Designing a nanobody against a DUF4176 protein

This site on a DUF4176 domain-containing protein from Lactobacillales poses a problem of mixed chemistry. Aliphatic and aromatic side chains lie among charged groups and exposed backbone, so a binder has to cover greasy surface while offering partners to the polar atoms it takes away from water. Every structure and outcome here is a prediction, and none comes from a binding measurement.

Target sequence: MTENNLEQLLSVGSVVYLKEGTLKVVVIARGQLVKLKENENKPTYFDYLGSLYPQGYDVDNRYYFNQEQIEKVVFPGYSDDEEQRYQVVLEEWKKANQDKYILMDEES

Starting nanobody: QVQLQESGGGLVQPGGSLRLSCAASGTGANLLYMGWYRQAPGKERELVASIKTGDRTKYAESVEGRFTISRDNVKNTLYLQMNSLKPEDTAMYYCRDLMRLSWGQGTQVTVSS

Numbering runs sequentially along each chain, with no antibody scheme, and mutations always refer to the binder. Initially, the binder's CDR1 loop lies against target Leu18, Glu20, Gly21 and Tyr63, and CDR2 meets target Lys19 and Glu20. CDR3 covers hydrophobic residues including target Val34, Leu36 and Tyr64. Each variant is made from, and compared with, the best design so far, called the working design.

Problem: What do p.Lys52Arg and p.Thr53Glu in CDR2 do together with p.Leu98Phe in CDR3?

Solution: The variant ranks higher and becomes the working design. Lys52 only grazed target Asp105, whereas Arg52, with its broad guanidinium group, forms salt bridges to target Glu68 and Asp105. Phe98 reaches target Met104, where Leu98 had no lasting partner. Glu53 keeps threonine's contact with target Lys19, though not with Glu20. Both charge pairing and added packing may contribute.

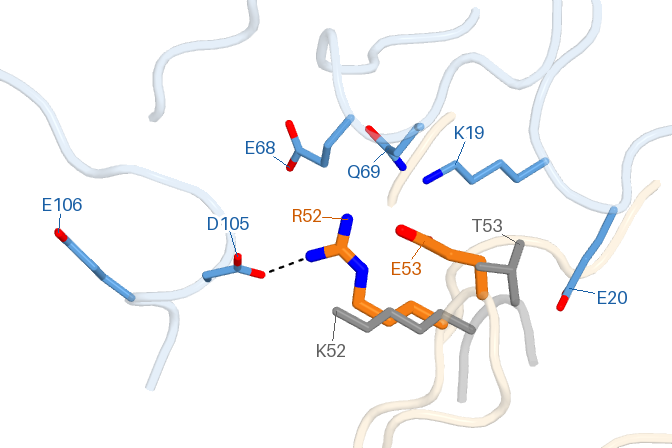
Mutations p.Lys52Arg and p.Thr53Glu, old side chains in gray and new in orange, with target Lys19, Glu20, Glu68 and Asp105 in blue. Dashes in these pictures mark polar contacts in a single prediction; a bond that most other predictions lack is treated as absent in the text.

Problem: How does p.Tyr33Arg in CDR1 fare with the CDR2 reversions p.Arg52Lys and p.Glu53Thr?

Solution: It scores far below the working design and cannot be placed reliably on the target. Putting a charge where Tyr33 lay against target Met104, while replacing the salt-bridging Arg52, is a plausible cause.

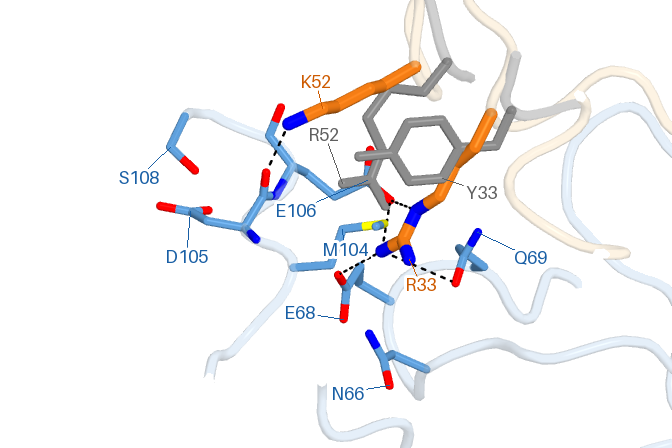
Mutations p.Tyr33Arg and p.Arg52Lys near target Glu68, Met104 and Asp105.

Problem: What follows from p.Asn30Leu in CDR1 with p.Glu53Thr?

Solution: The modelled interaction gets much weaker, and the binding mode is uncertain. Asn30 only brushed target Tyr63, and threonine at 53 touched target Lys19 in the starting design, so the contacts do not explain the drop.

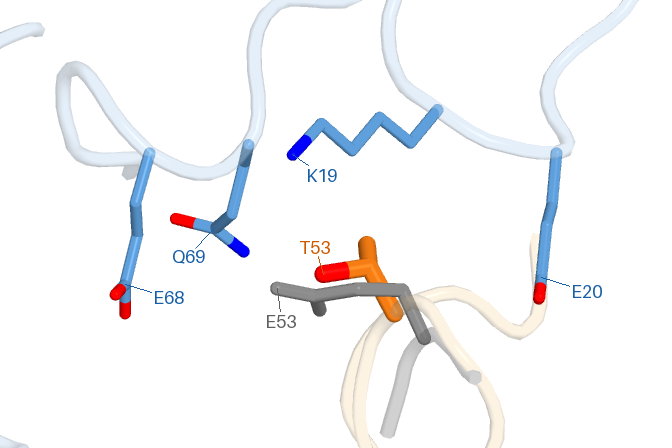
Mutation p.Glu53Thr beside target Lys19 and Glu20.

Problem: What happens when CDR1 takes p.Gly28Thr and p.Leu32Ile?

Solution: This variant ranks far lower, with no dependable placement. The Gly28 backbone hydrogen-bonded to target Tyr63, and Leu32 rested on target Leu18, Glu20 and Gly21. Both replacements branch next to the backbone, which could distort this closely fitted loop.

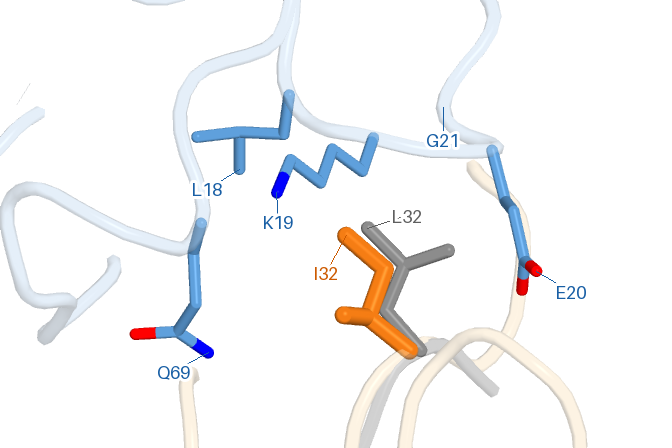
Mutation p.Leu32Ile overlaid on the earlier pose, with target Leu18, Glu20 and Gly21.

Problem: What about another CDR1 pair, p.Gly28Ser and p.Tyr33Ile?

Solution: The pair is predicted to diminish binding sharply, and no clear complex emerges. Serine restricts the backbone that bonded to target Tyr63, and isoleucine lacks the flat ring that met target Met104. Either could be responsible.

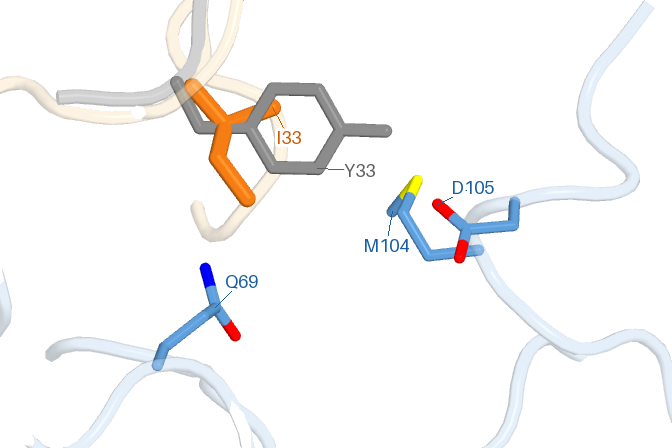
Mutation p.Tyr33Ile overlaid on the earlier pose, with target Gln69, Met104 and Asp105.

Problem: What is the effect of shortening side chains with p.Asn30Gly and p.Arg52Ser?

Solution: The result is far inferior by the score, and its orientation is unresolved. Serine is too short and lacks the charge to replace the Arg52 bridges to target Glu68 and Asp105. Asn30 made little contact, though glycine might loosen CDR1.

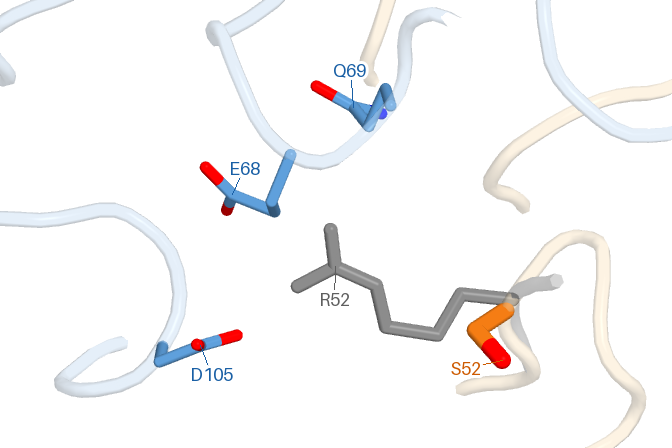
Mutation p.Arg52Ser overlaid on the earlier pose, with target Glu68 and Asp105.

Problem: How does the design respond to p.Leu32Asn, p.Glu53Leu and p.Arg100Pro, one in each CDR?

Solution: It ranks much lower, without a trustworthy pose. Asparagine puts a polar amide where leucine met target Leu18, and Leu53 removes the negative charge beside target Lys19. Proline constrains CDR3 and cannot make arginine's hydrogen bonds to target Tyr63 and the Asp60 backbone. These possible costs cannot be separated.

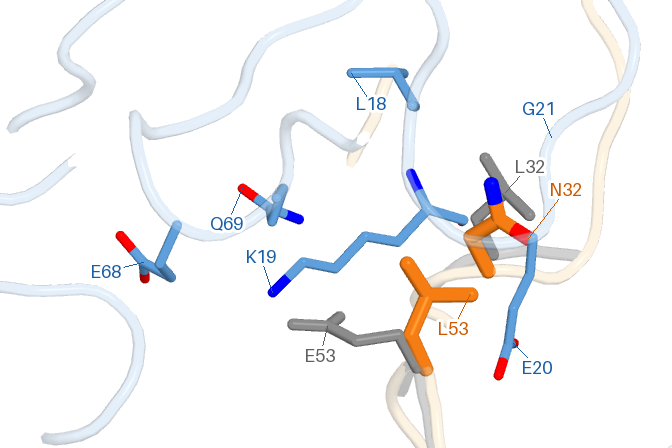
Mutations p.Leu32Asn and p.Glu53Leu overlaid on the earlier pose, with target Leu18, Lys19 and Glu20.

Problem: What comes of p.Asn30Ile with p.Glu53Gly?

Solution: Predicted binding falls steeply, and the complex is poorly defined. Glycine gives up the side chain that touched target Lys19. Asn30 hardly reached target Tyr63, so any harm from isoleucine may involve loop shape or solvation.

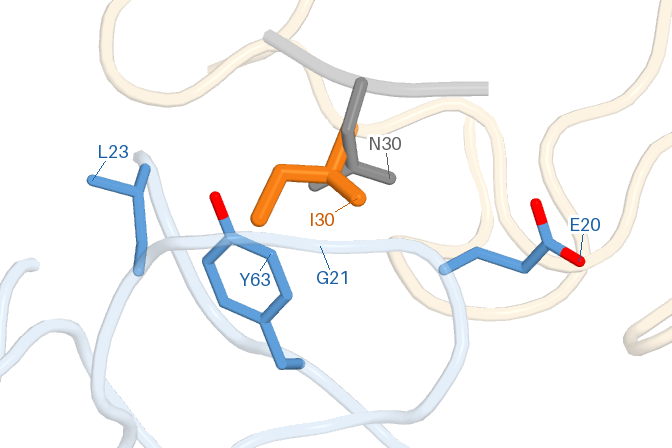
Mutation p.Asn30Ile near target Glu20, Gly21, Leu23 and Tyr63.

Problem: What do the aspartates of p.Gly28Asp and p.Arg52Asp bring?

Solution: The variant scores far below the working design and has no reliable placement. Asp52 puts a negative charge where arginine paired with target Glu68 and Asp105, making repulsion a likely cause. The effect of Asp28, where glycine bonded to target Tyr63, cannot be read from this pair.

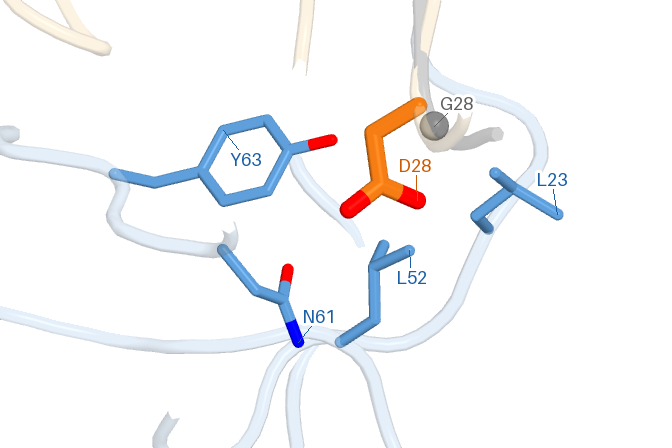
Mutation p.Gly28Asp overlaid on the earlier pose, with target Leu23, Leu52 and Tyr63.

Problem: What if p.Gly28Asp comes with p.Arg96Gln in CDR3?

Solution: This combination is predicted to boost binding, and both mutations join the working design. Asp28 lies against target Leu23 and Tyr63 and hydrogen-bonds to the latter. Gln96 keeps arginine's hydrogen bond to the target Leu36 backbone without carrying a charge. Elsewhere, binder Gln1, Arg45 and Lys58 gain polar contacts with target Asp60, Lys37 and Asp105, respectively, while binder Met99 loses some packing and Arg100 loses its bond to target Tyr63. Since Asp28 is accommodated here, Asp52 looks the likelier culprit in the previous variant.

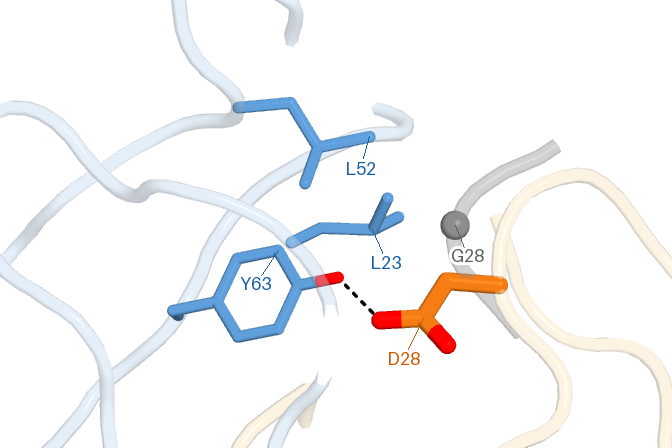
Mutation p.Gly28Asp beside target Leu23, Leu52 and Tyr63.

Problem: How do p.Tyr33Ala, p.Arg56Lys and p.Leu101Phe, spread across the CDRs, compare?

Solution: They rank far lower, leaving the binder's position uncertain. Alanine removes the ring that touched target Met104, and lysine may not reproduce the Arg56 salt bridge to target Glu107. Phenylalanine may be too bulky where Leu101 fitted against target Val34 and Tyr64.

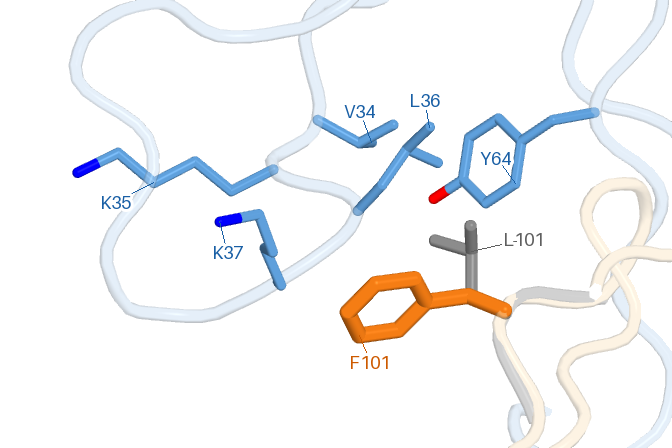
Mutation p.Leu101Phe overlaid on the earlier pose, with target Val34, Leu36 and Tyr64.

Problem: What results from p.Asp28Glu, p.Tyr33Thr and p.Leu101Met?

Solution: The modelled interaction gets far weaker, with no settled geometry. Glutamate keeps the charge but may overshoot the hydrogen bond to target Tyr63. Threonine offers target Met104 less surface, and methionine presents a different shape to target Val34 and Tyr64. Any of these could matter.

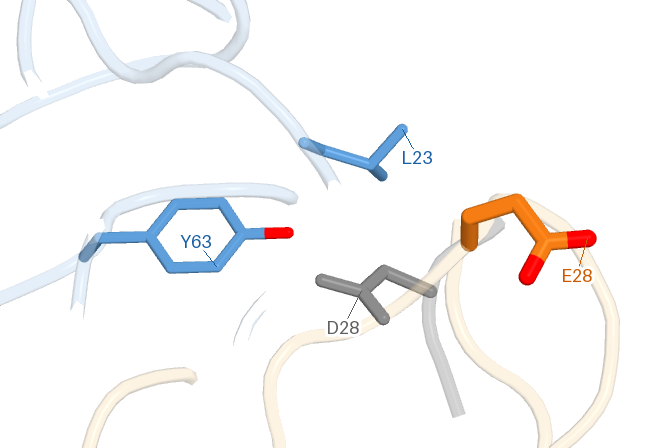
Mutation p.Asp28Glu beside target Leu23 and Tyr63.

Problem: What happens with p.Leu31Met in CDR1 and the reversion p.Gln96Arg?

Solution: The variant scores below the working design. Neither residue at 31 holds a contact with the target. Arg96 only skims target Leu36, losing glutamine's hydrogen bond, and binder Tyr37, Arg45 and Trp103 all let go of target Lys37. Glutamine seems to suit this arrangement better, although an indirect effect of Met31 remains possible.

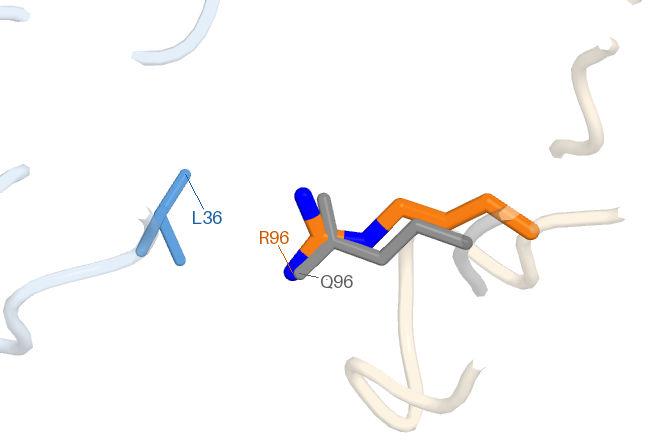
Mutation p.Gln96Arg beside target Leu36.

Problem: How does CDR1 respond to p.Thr27Arg, p.Asn30Lys and p.Tyr33Pro?

Solution: The variant is far inferior by the score, and the binder shifts on the target. Arg27 gains a salt bridge to target Asp58, where threonine only brushed target Leu52. However, Lys30 loses the hydrogen bond that Asn30 makes to target Thr22 in the working design, and residue 33 moves from target Met104 to Glu20. A new salt bridge apparently cannot pay for the wider rearrangement.

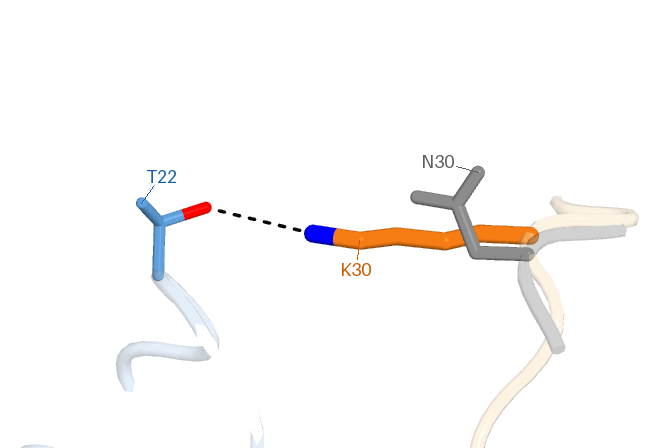
Mutation p.Asn30Lys near target Thr22, with the old binder overlaid on the new pose.

Problem: What do the rings introduced by p.Glu53Tyr, p.Arg100His and p.Leu101Phe do?

Solution: They are predicted to diminish binding greatly, and no dependable complex forms in the model. Glu53 lay against target Lys19 and Glu20, Arg100 against target Tyr63, and Leu101 against target Val34 and Tyr64. Rigid rings may fit these places poorly. Phe101 now appears in two steep declines, though never alone.

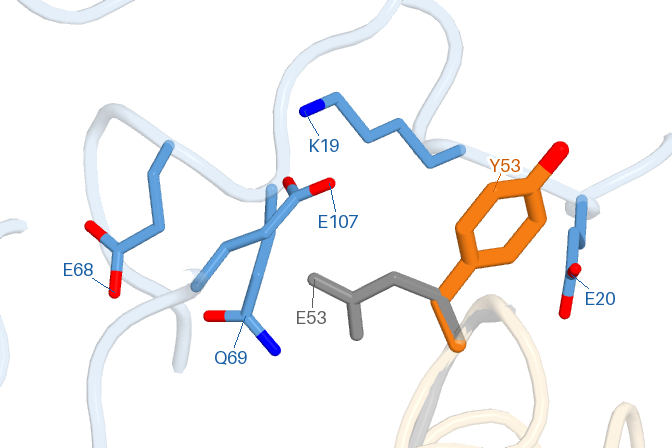
Mutation p.Glu53Tyr overlaid on the earlier pose, with target Lys19, Glu20 and Glu68.

Problem: What is the effect of p.Tyr33Leu with p.Glu53Gly?

Solution: The modelled interaction gets stronger, and this becomes the working design. Leu33 retains contact with target Met104 and adds Gln69, while Gly53 gives up packing against target Lys19 and Glu20. Binder Asp28 trades its hydrogen bond to target Tyr63 for bonds to the side chain and backbone of target Thr22, and binder Arg52 loses its bridge to target Glu68. The smaller side chains may let the loops settle differently. Gly53 is evidently acceptable here, which casts suspicion on its earlier partner, Ile30, although the background differs.

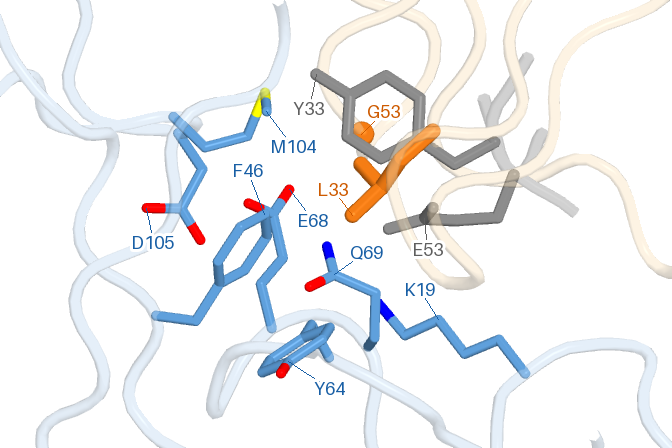
Mutations p.Tyr33Leu and p.Glu53Gly with target Lys19, Glu68, Gln69 and Met104.

Problem: What follows from p.Asp28Leu and p.Leu32Ile?

Solution: The variant ranks lower. Leu28 finds hydrophobic partners in target Leu23, Leu52 and Tyr63 but cannot make aspartate's hydrogen bonds to target Thr22 and the Leu23 backbone. Ile32 scarcely reaches target Lys19 and Gln69, where leucine packed, and binder Met99 loses packing too. The new greasy contacts seem insufficient to offset these losses.

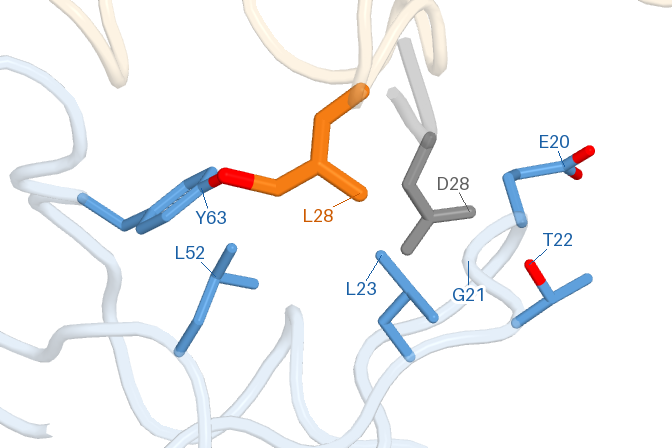
Mutation p.Asp28Leu with target Thr22, Leu23, Leu52 and Tyr63.

Problem: How does the reversion p.Leu33Tyr fare with p.Lys58Leu in CDR2 and p.Phe98Val?

Solution: It scores far below the working design, and its placement is doubtful. Valine is probably too small to span target Leu36 and Met104 as Phe98 does, and tyrosine may disturb the fit of Leu33 against target Gln69. Lys58 has no persistent contact at this stage, so its part is unclear.

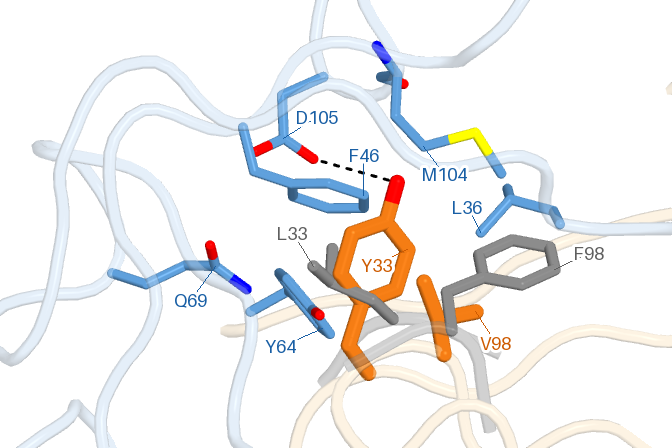
Mutations p.Leu33Tyr and p.Phe98Val with target Leu36, Gln69 and Met104.

Problem: What happens when arginines are exchanged through p.Arg52Lys and p.Arg100Leu?

Solution: Predicted binding drops sharply, with no clear binding mode. In the working design, Arg52 rests on target Met104 and Arg100 on target Tyr63. Arginine's long chain and flat tip may serve as packing surfaces that neither replacement reproduces.

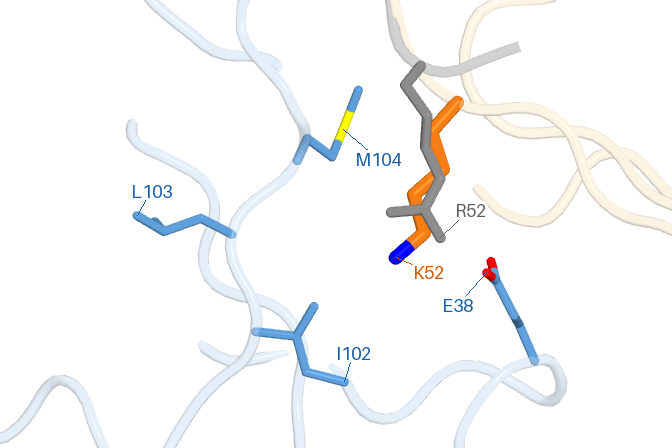
Mutation p.Arg52Lys near target Glu38, Leu103 and Met104.

The best design overall ranks far higher than the start and has a confidently predicted interface. It carries p.Gly28Asp, p.Tyr33Leu, p.Lys52Arg, p.Thr53Gly, p.Arg96Gln and p.Leu98Phe.

Final sequence: QVQLQESGGGLVQPGGSLRLSCAASGTDANLLLMGWYRQAPGKERELVASIRGGDRTKYAESVEGRFTISRDNVKNTLYLQMNSLKPEDTAMYYCQDFMRLSWGQGTQVTVSS

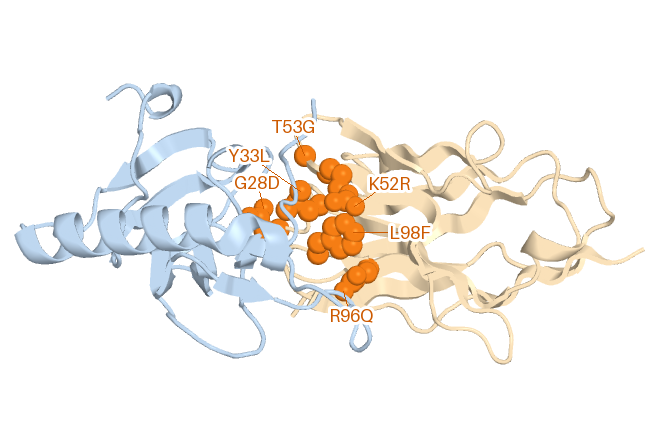
The final complex, with the target in pale blue, the binder in pale orange and side chains that differ from the start as orange spheres.

The predictions favor a binder with a well-fitted hydrophobic center. In CDR3, aromatic Phe98 covers target Leu36 and Met104, and aliphatic Leu101 meets target Val34 and Tyr64. Binder Met99 lies against target Leu18, Tyr63 and Gln69 while pairing its backbone with that of target Tyr64. In CDR1, leucines at 32 and 33 cover target Lys19, Glu20, Gln69 and Met104. Binder arginines at 52 and 100 add packing, and position 53 can do without a side chain.

Around that center, the predictions favor precisely placed polar groups. Binder Asp28, Asn30 and Gln96 bond to exposed target backbone, while binder Arg56 and framework Arg71 pair with target Glu68 and Glu20, respectively. Framework Tyr37 and Arg45 hold target Lys37.

Choices to avoid in the binder include replacing Arg52, especially with an acid, replacing Asn30 or Arg100, putting isoleucine at 32, shrinking Phe98, placing a ring at 101, and trading the hydrogen bonds of Asp28 for hydrophobic bulk. Because every variant combines mutations, these preferences at single positions remain inferences.